On the protein archease, the antibody Fv studied here covers an exposed strand, the helix beside it, and a second strand running into a charged loop. The surface mixes hydrophobic patches, charged side chains and accessible backbone.

Target sequence: MRYEEIEHTADVGIRAYGSTLNELFANAAEGMFSLIADLDSVKPVGEIEVRLAAEDIPTLMLRWLSEILYIHETQRLLLAAFDVQVDGTSLRGRARGEAIDKKRHELKLVIKAVTRHRLSVDPQKGIAEVIFDI

Starting antibody: VH: QITLKESGPTLVKPTQTLTLTCTFSGFPEDPGLVAISWIRQPPGKALEWLASIFHELITAYNPSLKSRLTVTKDTSKNQVVLTMTNMDPVDTATYYCARLEGPVLAYWGQGTLVTVSS VL: DIQMTQSPSSLSTSVGDRVTITCRASQDINDILAWYQQKPGKAPKLLIYDEDNLQSGVASRFSGSGSGTDFTFTISSLQPEDVATYFCQQYYLLPRTFGQGTKLEIK

Folding the sequences together gives this model.
């Protein structure tokens, strides 16, 4: 299992699983977009690249998810496939998807922001948890 | 007043690396949020999208040219820099930078003609 | 890649005439298309986005229509200042691609 949805009172989030930081970051991105749309309908034909740095791993996760959410909102893209390389507290990512097609894509939630609320990344347990503002 | 201006060499020899700078000004806030695309137009041919840089560190490249292209942004100087390696005479074109508003190329620079010849 | 094919490649007509230019995509682009005007020696100018939305500050004589793969750009009454090359662009898939252009002249 790569991720699962978690609910917490009025909040929505994900718990991502992975044996490496690379997998955790990729699976967290896929999990976030699975809340936004049905990813089976998204053709991963266009690619964007992301380069980030942060002071620690939880902040790197926050920035990673926030940047790909920003691209979704401003460029009207649905992203469905992710390849992430984490080196220390630096990240190089590739995300693939396509423009939102109102005829083919079923949109679900609108995520306003990725939050620090209960944000955790634990590579020893292979688990990350992220809560979103909707 | 919104402006974009391309600068760099107008003549490049085959195999050399081209470096072009787009300087933007007059946008109200947040230079990190000024998304820029590079587009070229060979003489008498269609425009071709090369690359885009969005929020500071997020980029997209034309897959046919990706191995030759690098785009970076310096928010402190309001500059976006395009680097294109291994230039060839077929790369002779007018090169434009343009401001993205959402996915749309809303404002264009005047362009700069780059000729690749011996 | 999505190919964008314009017709005609050139057009010569009179002031006051209705001008129609067509753009065909090689696949459905979900109406995610823009039209640009490029006057001689000048940078392109955005006229229409998302197929039929007029950019702010653009004259109302310009319009767009169509759906799927077939799109039309119209100038309802040609003015002398409209001498330019017009071209379409899809931004549905990467790479973003442009039509080859239609050169518009006045008789």
């Amino acid at each position: 299992m790569r991720y699962e949805e978690i609910e917490h009172t009025a909040d929505v989030g994900i718990r991502a699983y992975g044996s490496t930081l690379n997998e955790l970051f990729a699976n967290a991105a896929e999990g976030m977009f699975s809340l936004i749309a049905d990813l089976d309908s998204v053709k991963p034909v266009g690619e964007i690249e992301v380069r980030l740095a942060a002071e620690d791993i939880p902040t790197l996760m926050l920035r990673w998810l926030s940047e790909i959410l920003y691209i979704h909102e401003t460029q009207r893209l649905l992203l469905a496939a992710f390849d992430v390389q984490v080196d220390g507290t630096s990240l190089r990512g590739r995300a693939r998807g396509e423009a939102i097609d109102k005829k083919r894509h079923e949109l679900k939630l609108v995520i306003k922001a990725v939050t620090r609320h209960r944000l955790s990344v634990d590579p020893q347990k292979g688990i990350a948890e992220v809560i979103f503002d909707i | 007043q919104i402006t974009l201006k391309e600068s760099g060499p107008t003549l490049v020899k085959p195999t050399q690396t081209l470096t072009l700078t787009c300087t933007f000004s007059g946008f109200p806030e947040d230079p990190g949020l000024v998304a820029i695309s590079w587009i070229r137009q060979p003489p008498g041919k269609a425009l071709e999208w090369l690359a885009s840089i969005f929020h500071e560190l997020i980029t997209a490249y034309n897959p046919s040219l990706k191995s030759r292209l690098t785009v970076t942004k310096d928010t402190s100087k309001n500059q976006v820099v395009l680097t294109m390696t291994n230039m060839d005479p077929v790369d002779t074109a007018t090169y434009y930078c343009a401001r993205l508003e959402g996915p749309v190329l809303a404002y264009w620079g005047q362009g700069t003609l780059v000729t690749v010849s011996s | 890649d999505i190919q964008m094919t314009q017709s005609p490649s050139s057009l010569s007509t009179s002031v006051g005439d209705r001008v129609t230019i067509t753009c065909r995509a090689s696949q459905d682009i979900n109406d995610i298309l823009a039209w640009y005007q490029q006057k001689p020696g000048k940078a392109p100018k955005l006229l229409i986005y998302d197929e039929d939305n007029l950019q702010s500050g653009v004259a109302s004589r310009f319009s767009g229509s169509g759906s799927g793969t077939d799109f039309t750009f119209t100038i309802s009454s040609l003015q002398p200042e409209d001498v330019a090359t017009y071209f379409c662009q899809q931004y549905y898939l990467l790479p973003r691609t442009f039509g080859q252009g239609t050169k518009l002249e006045i008789k």

Every verdict on binding here comes from scoring predicted structures, so neither structures nor outcomes are measured. Numbering is sequential along each chain. Each mutant is built on and compared with the reference, the best design so far.

## Heavy-chain Ile58Thr

Q: Heavy-chain Ile58, in CDR-H2, rests against target Val50, Glu67 and Ile71. What happens with Ile58Thr?

A: The modelled interface improves, and this mutant becomes the reference. Threonine touches target Ile48, Val50 and Ile71 and hydrogen-bonds to Glu67. Giving that carboxylate a polar partner probably outweighs the contacts lost elsewhere.

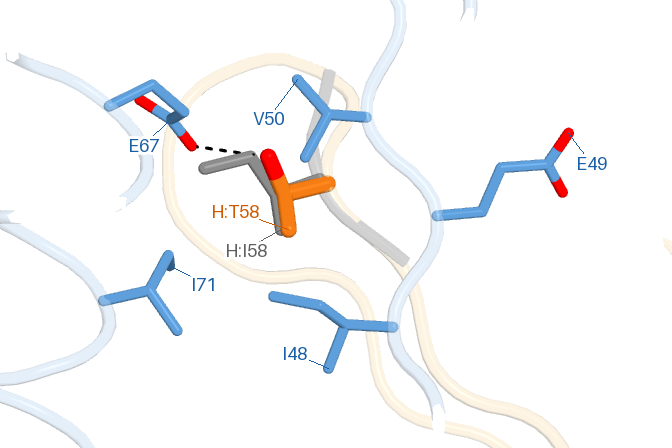
Heavy-chain Ile58Thr, with the old side chain gray, the new one orange, and target Ile48, Val50, Glu67 and Ile71 blue. Dashes in these pictures mark polar contacts in a single prediction; the text counts only contacts that most of the models share.

## Light-chain Ile32Tyr

Q: Light-chain Ile32, in CDR-L1, only grazes target Arg76, Ala99 and Ile100. How does Ile32Tyr fare?

A: Predicted affinity increases, and the mutation is kept. Tyrosine lies against target Ala99 and Ile100 and hydrogen-bonds to the latter's backbone. Its reach and hydroxyl likely secure a loose contact, although nearby contacts with target Asp101 thin out.

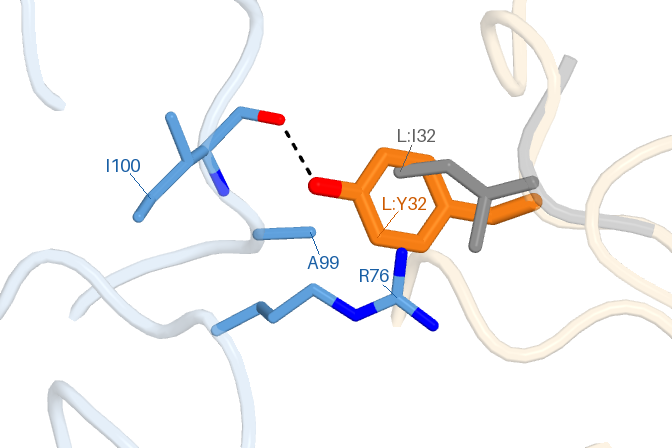
Light-chain Ile32Tyr beside target Arg76, Ala99 and Ile100.

## Heavy-chain Phe54Thr and His55Phe

Q: In CDR-H2, heavy-chain Phe54 covers target Ile71 and Gln75, while heavy-chain His55 touches target Tyr70 and hydrogen-bonds to Glu67. What do Phe54Thr and His55Phe do together?

A: The calculation strongly disfavors the pair, so the reference stands. No reliable binding pose emerges. Losing an aromatic contact or a hydrogen-bond donor could each be responsible.

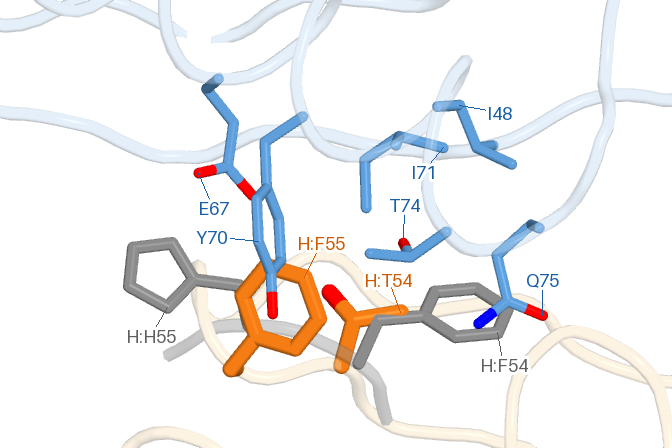
Heavy-chain Phe54Thr and His55Phe, overlaid on the reference pose near target Glu67, Tyr70, Ile71 and Gln75.

## Light-chain Tyr32Trp

Q: Light-chain Tyr32 contacts target Ala99 and Ile100 and bonds to the Ile100 backbone. What follows from Tyr32Trp?

A: The modelled interaction gets much weaker, and tyrosine stays. Tryptophan meets target Arg76, Ala99 and Ile100 but lacks the backbone hydrogen bond. Despite contacts gained elsewhere, bulk seems a poor substitute for a well-placed hydroxyl.

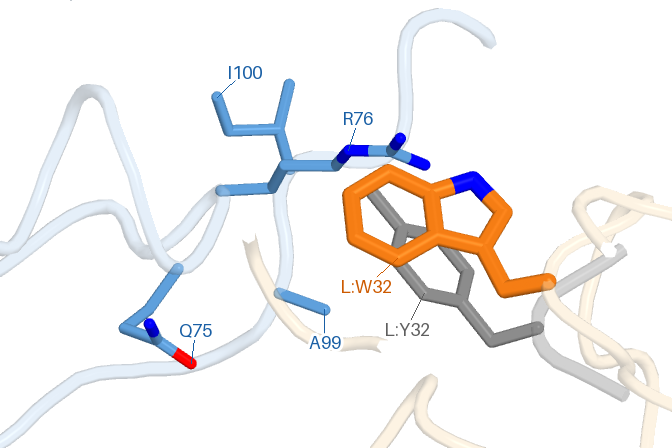
Light-chain Tyr32Trp with target Gln75, Arg76, Ala99 and Ile100.

## Heavy-chain Leu57Tyr

Q: Heavy-chain Leu57, in CDR-H2, leans on target Arg51. What is the effect of Leu57Tyr?

A: Predicted affinity is about the same, and the reference keeps leucine. Tyrosine pairs its backbone with that of target Arg51 and shifts its packing to Leu52, apparently an even trade.

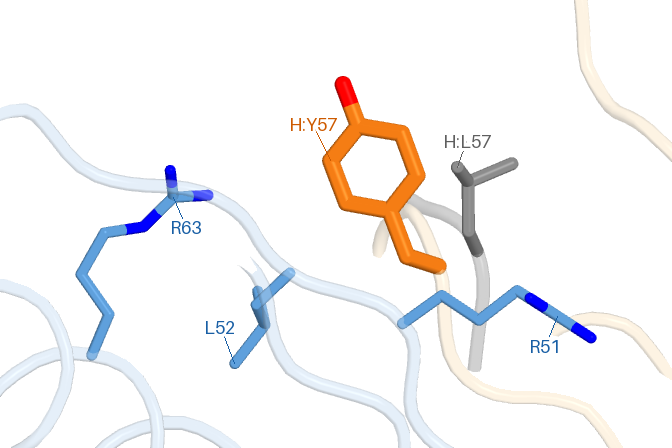
Heavy-chain Leu57Tyr near target Arg51, Leu52 and Arg63.

## Light-chain Asp50Met

Q: Light-chain Asp50, in CDR-L2, forms a salt bridge with target Arg76. How does the interface respond to Asp50Met?

A: The modelled interface deteriorates sharply, so aspartate remains. Methionine hardly reaches target Arg76 and offers no countercharge, which likely explains the loss.

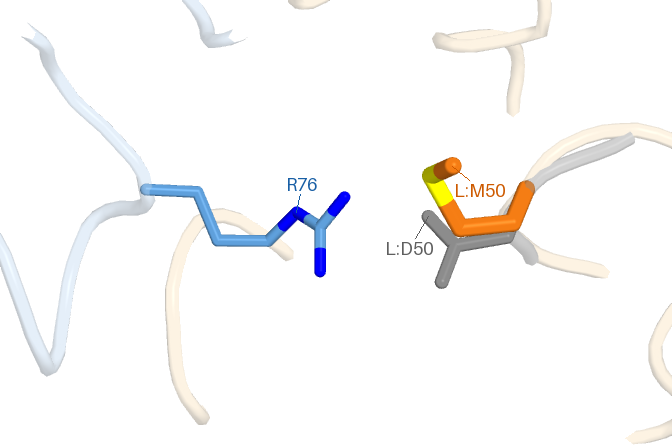
Light-chain Asp50Met opposite target Arg76.

## Heavy-chain Phe54Tyr and Thr58Arg

Q: Heavy-chain Phe54 sits on target Ile71 and Gln75, and heavy-chain Thr58 touches target Ile71 and hydrogen-bonds to Glu67. What comes of combining Phe54Tyr with Thr58Arg?

A: The predicted effect is strongly negative, and neither mutation is kept. The antibody cannot be placed with confidence, so contacts offer no explanation. The long arginine or the added ring hydroxyl might crowd the helix.

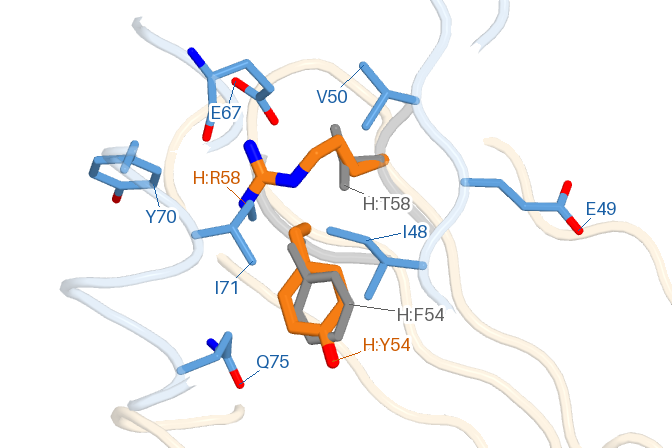
Heavy-chain Phe54Tyr and Thr58Arg, overlaid on the reference pose near target Val50, Glu67, Ile71 and Gln75.

## Heavy-chain His55Thr

Q: Heavy-chain His55 lies against target Glu67 and Tyr70, hydrogen-bonding to the glutamate. Where does His55Thr lead?

A: The modelled interaction gets stronger, giving a new reference. Threonine preserves those contacts, while heavy-chain Leu57 shifts its packing from target Arg51 to Leu52 and Glu67 and regains a backbone hydrogen bond with Arg51. The smaller side chain may let the loop settle more snugly.

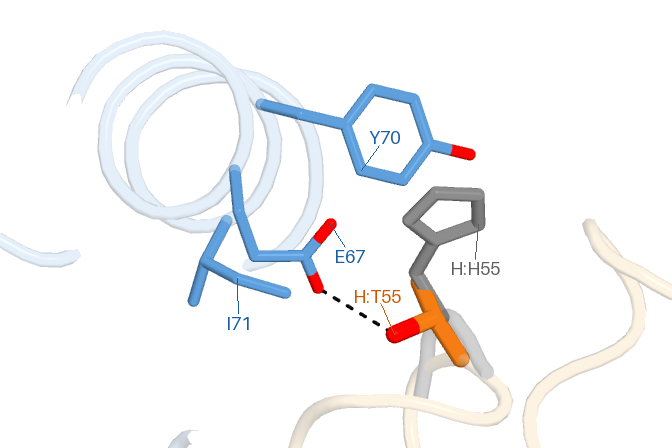
Heavy-chain His55Thr with target Glu67, Tyr70 and Ile71.

## Heavy-chain Gly102His

Q: The backbone of heavy-chain Gly102, in CDR-H3, hydrogen-bonds to target Gln75. What does Gly102His do?

A: Predicted affinity decreases, and glycine is retained. Histidine loses that bond and merely brushes target Thr74 and Arg76. Glycine's small size or flexibility probably lets the backbone approach.

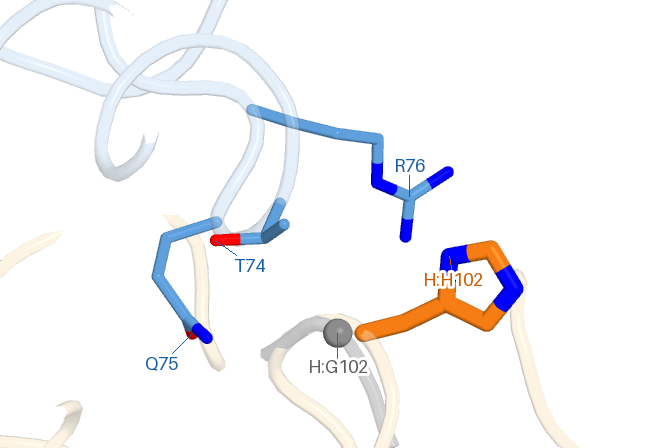
Heavy-chain Gly102His beside target Thr74, Gln75 and Arg76.

## Heavy-chain Leu57Tyr and light-chain Asn30Ala

Q: Heavy-chain Leu57 now pairs with the backbone of target Arg51 and touches Leu52 and Glu67. Light-chain Asn30, in CDR-L1, hydrogen-bonds to target Asp101. How do Leu57Tyr and Asn30Ala fare together?

A: The pair is favored by the calculation, and both mutations enter the reference. Tyrosine keeps leucine's contacts and adds a hydrogen bond to target Arg63. Alanine scarcely meets target Asp101, which now lies near the like-charged light-chain Asp28, and light-chain Leu93 gains contact with target Glu98.

The new hydrogen bond may help, but neither mutation can take the credit: Leu57Tyr alone is neutral on the earlier reference, and Asn30Ala is untested alone.

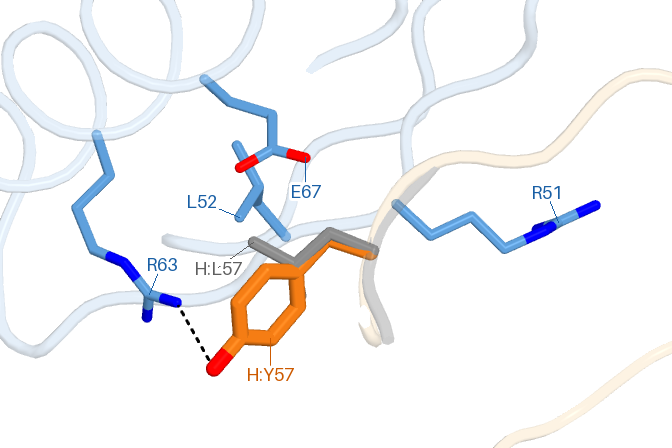
Heavy-chain Leu57Tyr among target Arg51, Leu52, Arg63 and Glu67.

## Heavy-chain Phe54Glu and Tyr57Met

Q: Heavy-chain Phe54 contacts target Ile71 and Gln75, while heavy-chain Tyr57 engages target Arg51, Leu52, Arg63 and Glu67. What results from Phe54Glu with Tyr57Met?

A: Predicted affinity decreases steeply, leaving the reference unchanged. Glutamate touches the same residues but puts a charge against hydrophobic target Ile71. Methionine keeps the backbone pairing but loses the bond to target Arg63. Either change could be costly.

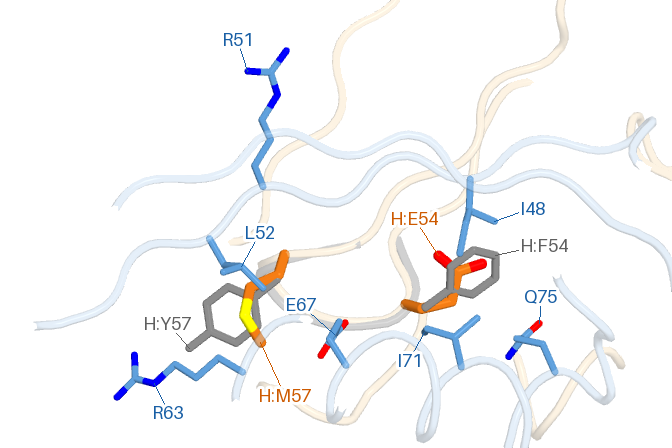
Heavy-chain Phe54Glu and Tyr57Met with target Arg51, Leu52, Arg63, Glu67, Ile71 and Gln75.

## Heavy-chain Tyr57His

Q: Heavy-chain Tyr57 bonds to target Arg63 and the Arg51 backbone while resting on Leu52 and Glu67. What about Tyr57His?

A: The modelled interaction holds roughly steady, and tyrosine stays. Histidine keeps both bonds and the target Leu52 contact, loses Glu67, and adds a bond to the Arg51 backbone. Either polar ring seems able to serve here.

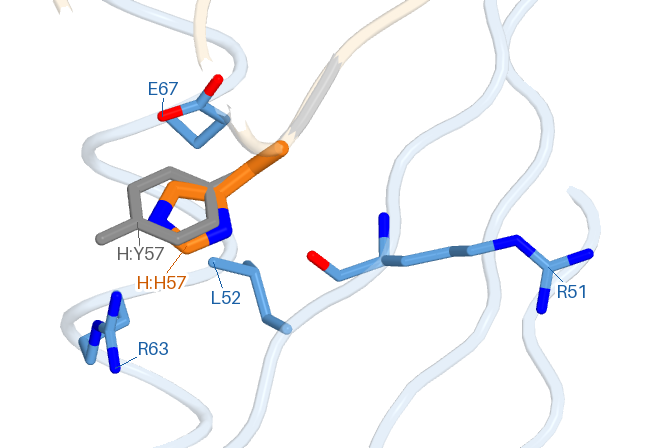
Heavy-chain Tyr57His near target Arg51, Leu52, Arg63 and Glu67.

## Heavy-chain Tyr61Arg

Q: Heavy-chain Tyr61, in CDR-H2, lies against target Glu49. How does Tyr61Arg compare?

A: The predicted effect is about neutral, so the mutation is set aside. Arginine forms a salt bridge with target Glu49, but heavy-chain Lys66 loses its own. One bridge apparently just replaces another.

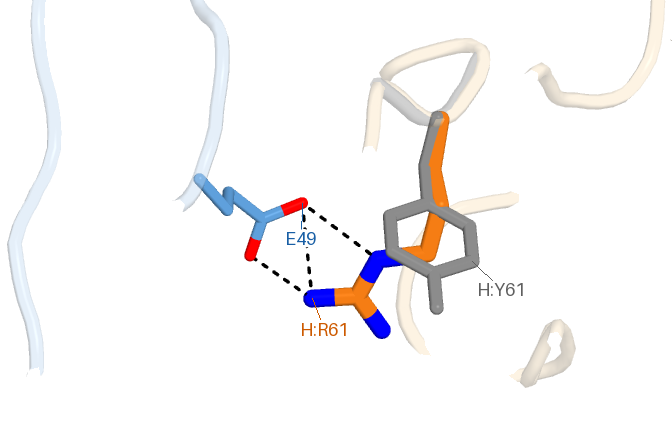
Heavy-chain Tyr61Arg opposite target Glu49.

## Light-chain Leu94Ile

Q: Light-chain Leu94, in CDR-L3, sits over target Gly46. What does Leu94Ile bring?

A: The modelled interface is essentially unchanged, and leucine remains. Isoleucine covers the same glycine, suggesting that this spot accepts either branching pattern.

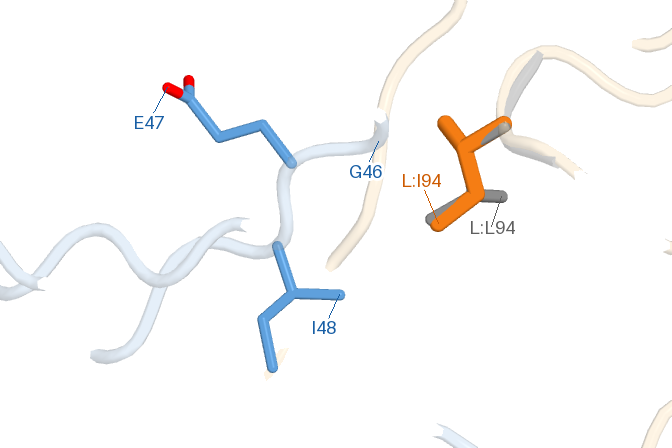
Light-chain Leu94Ile along target Gly46, Glu47 and Ile48.

## What the predictions favor

The best design of the series carries heavy-chain His55Thr, Leu57Tyr and Ile58Thr with light-chain Asn30Ala and Ile32Tyr. The calculation ranks it far above the start and predicts its interface with confidence.

Its sequence: VH: QITLKESGPTLVKPTQTLTLTCTFSGFPEDPGLVAISWIRQPPGKALEWLASIFTEYTTAYNPSLKSRLTVTKDTSKNQVVLTMTNMDPVDTATYYCARLEGPVLAYWGQGTLVTVSS VL: DIQMTQSPSSLSTSVGDRVTITCRASQDIADYLAWYQQKPGKAPKLLIYDEDNLQSGVASRFSGSGSGTDFTFTISSLQPEDVATYFCQQYYLLPRTFGQGTKLEIK

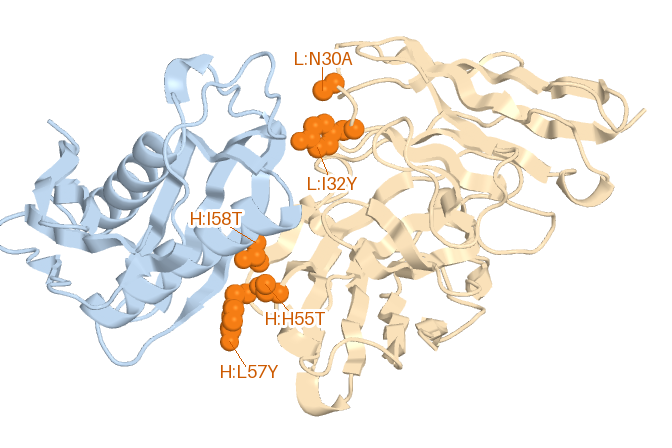
The whole complex, with the target pale blue, the antibody pale orange, and side chains that differ from the start as orange spheres.

Along the target's helix, the predictions favor small hydrogen-bonding side chains at heavy-chain 55 and 58, facing target Glu67. Tyrosine and histidine do about equally well at heavy-chain 57, both reaching target Arg63. Heavy-chain Phe54 appears worth keeping over target Ile71, although it is only ever replaced alongside another mutation. On the exposed strand, the backbones of heavy-chain 57 and 59 pair with target Arg51 and Glu49, and heavy-chain Lys66 complements target Glu47 and Glu49.

Elsewhere, the predictions favor glycine at heavy-chain 102 beside target Gln75, a negative charge at light-chain 50 for target Arg76, and tyrosine at light-chain 32 for the backbone of target Ile100. They disfavor trading these polar contacts for bulk or hydrophobic surface, and they show no clear gain from a salt bridge that merely displaces an existing one.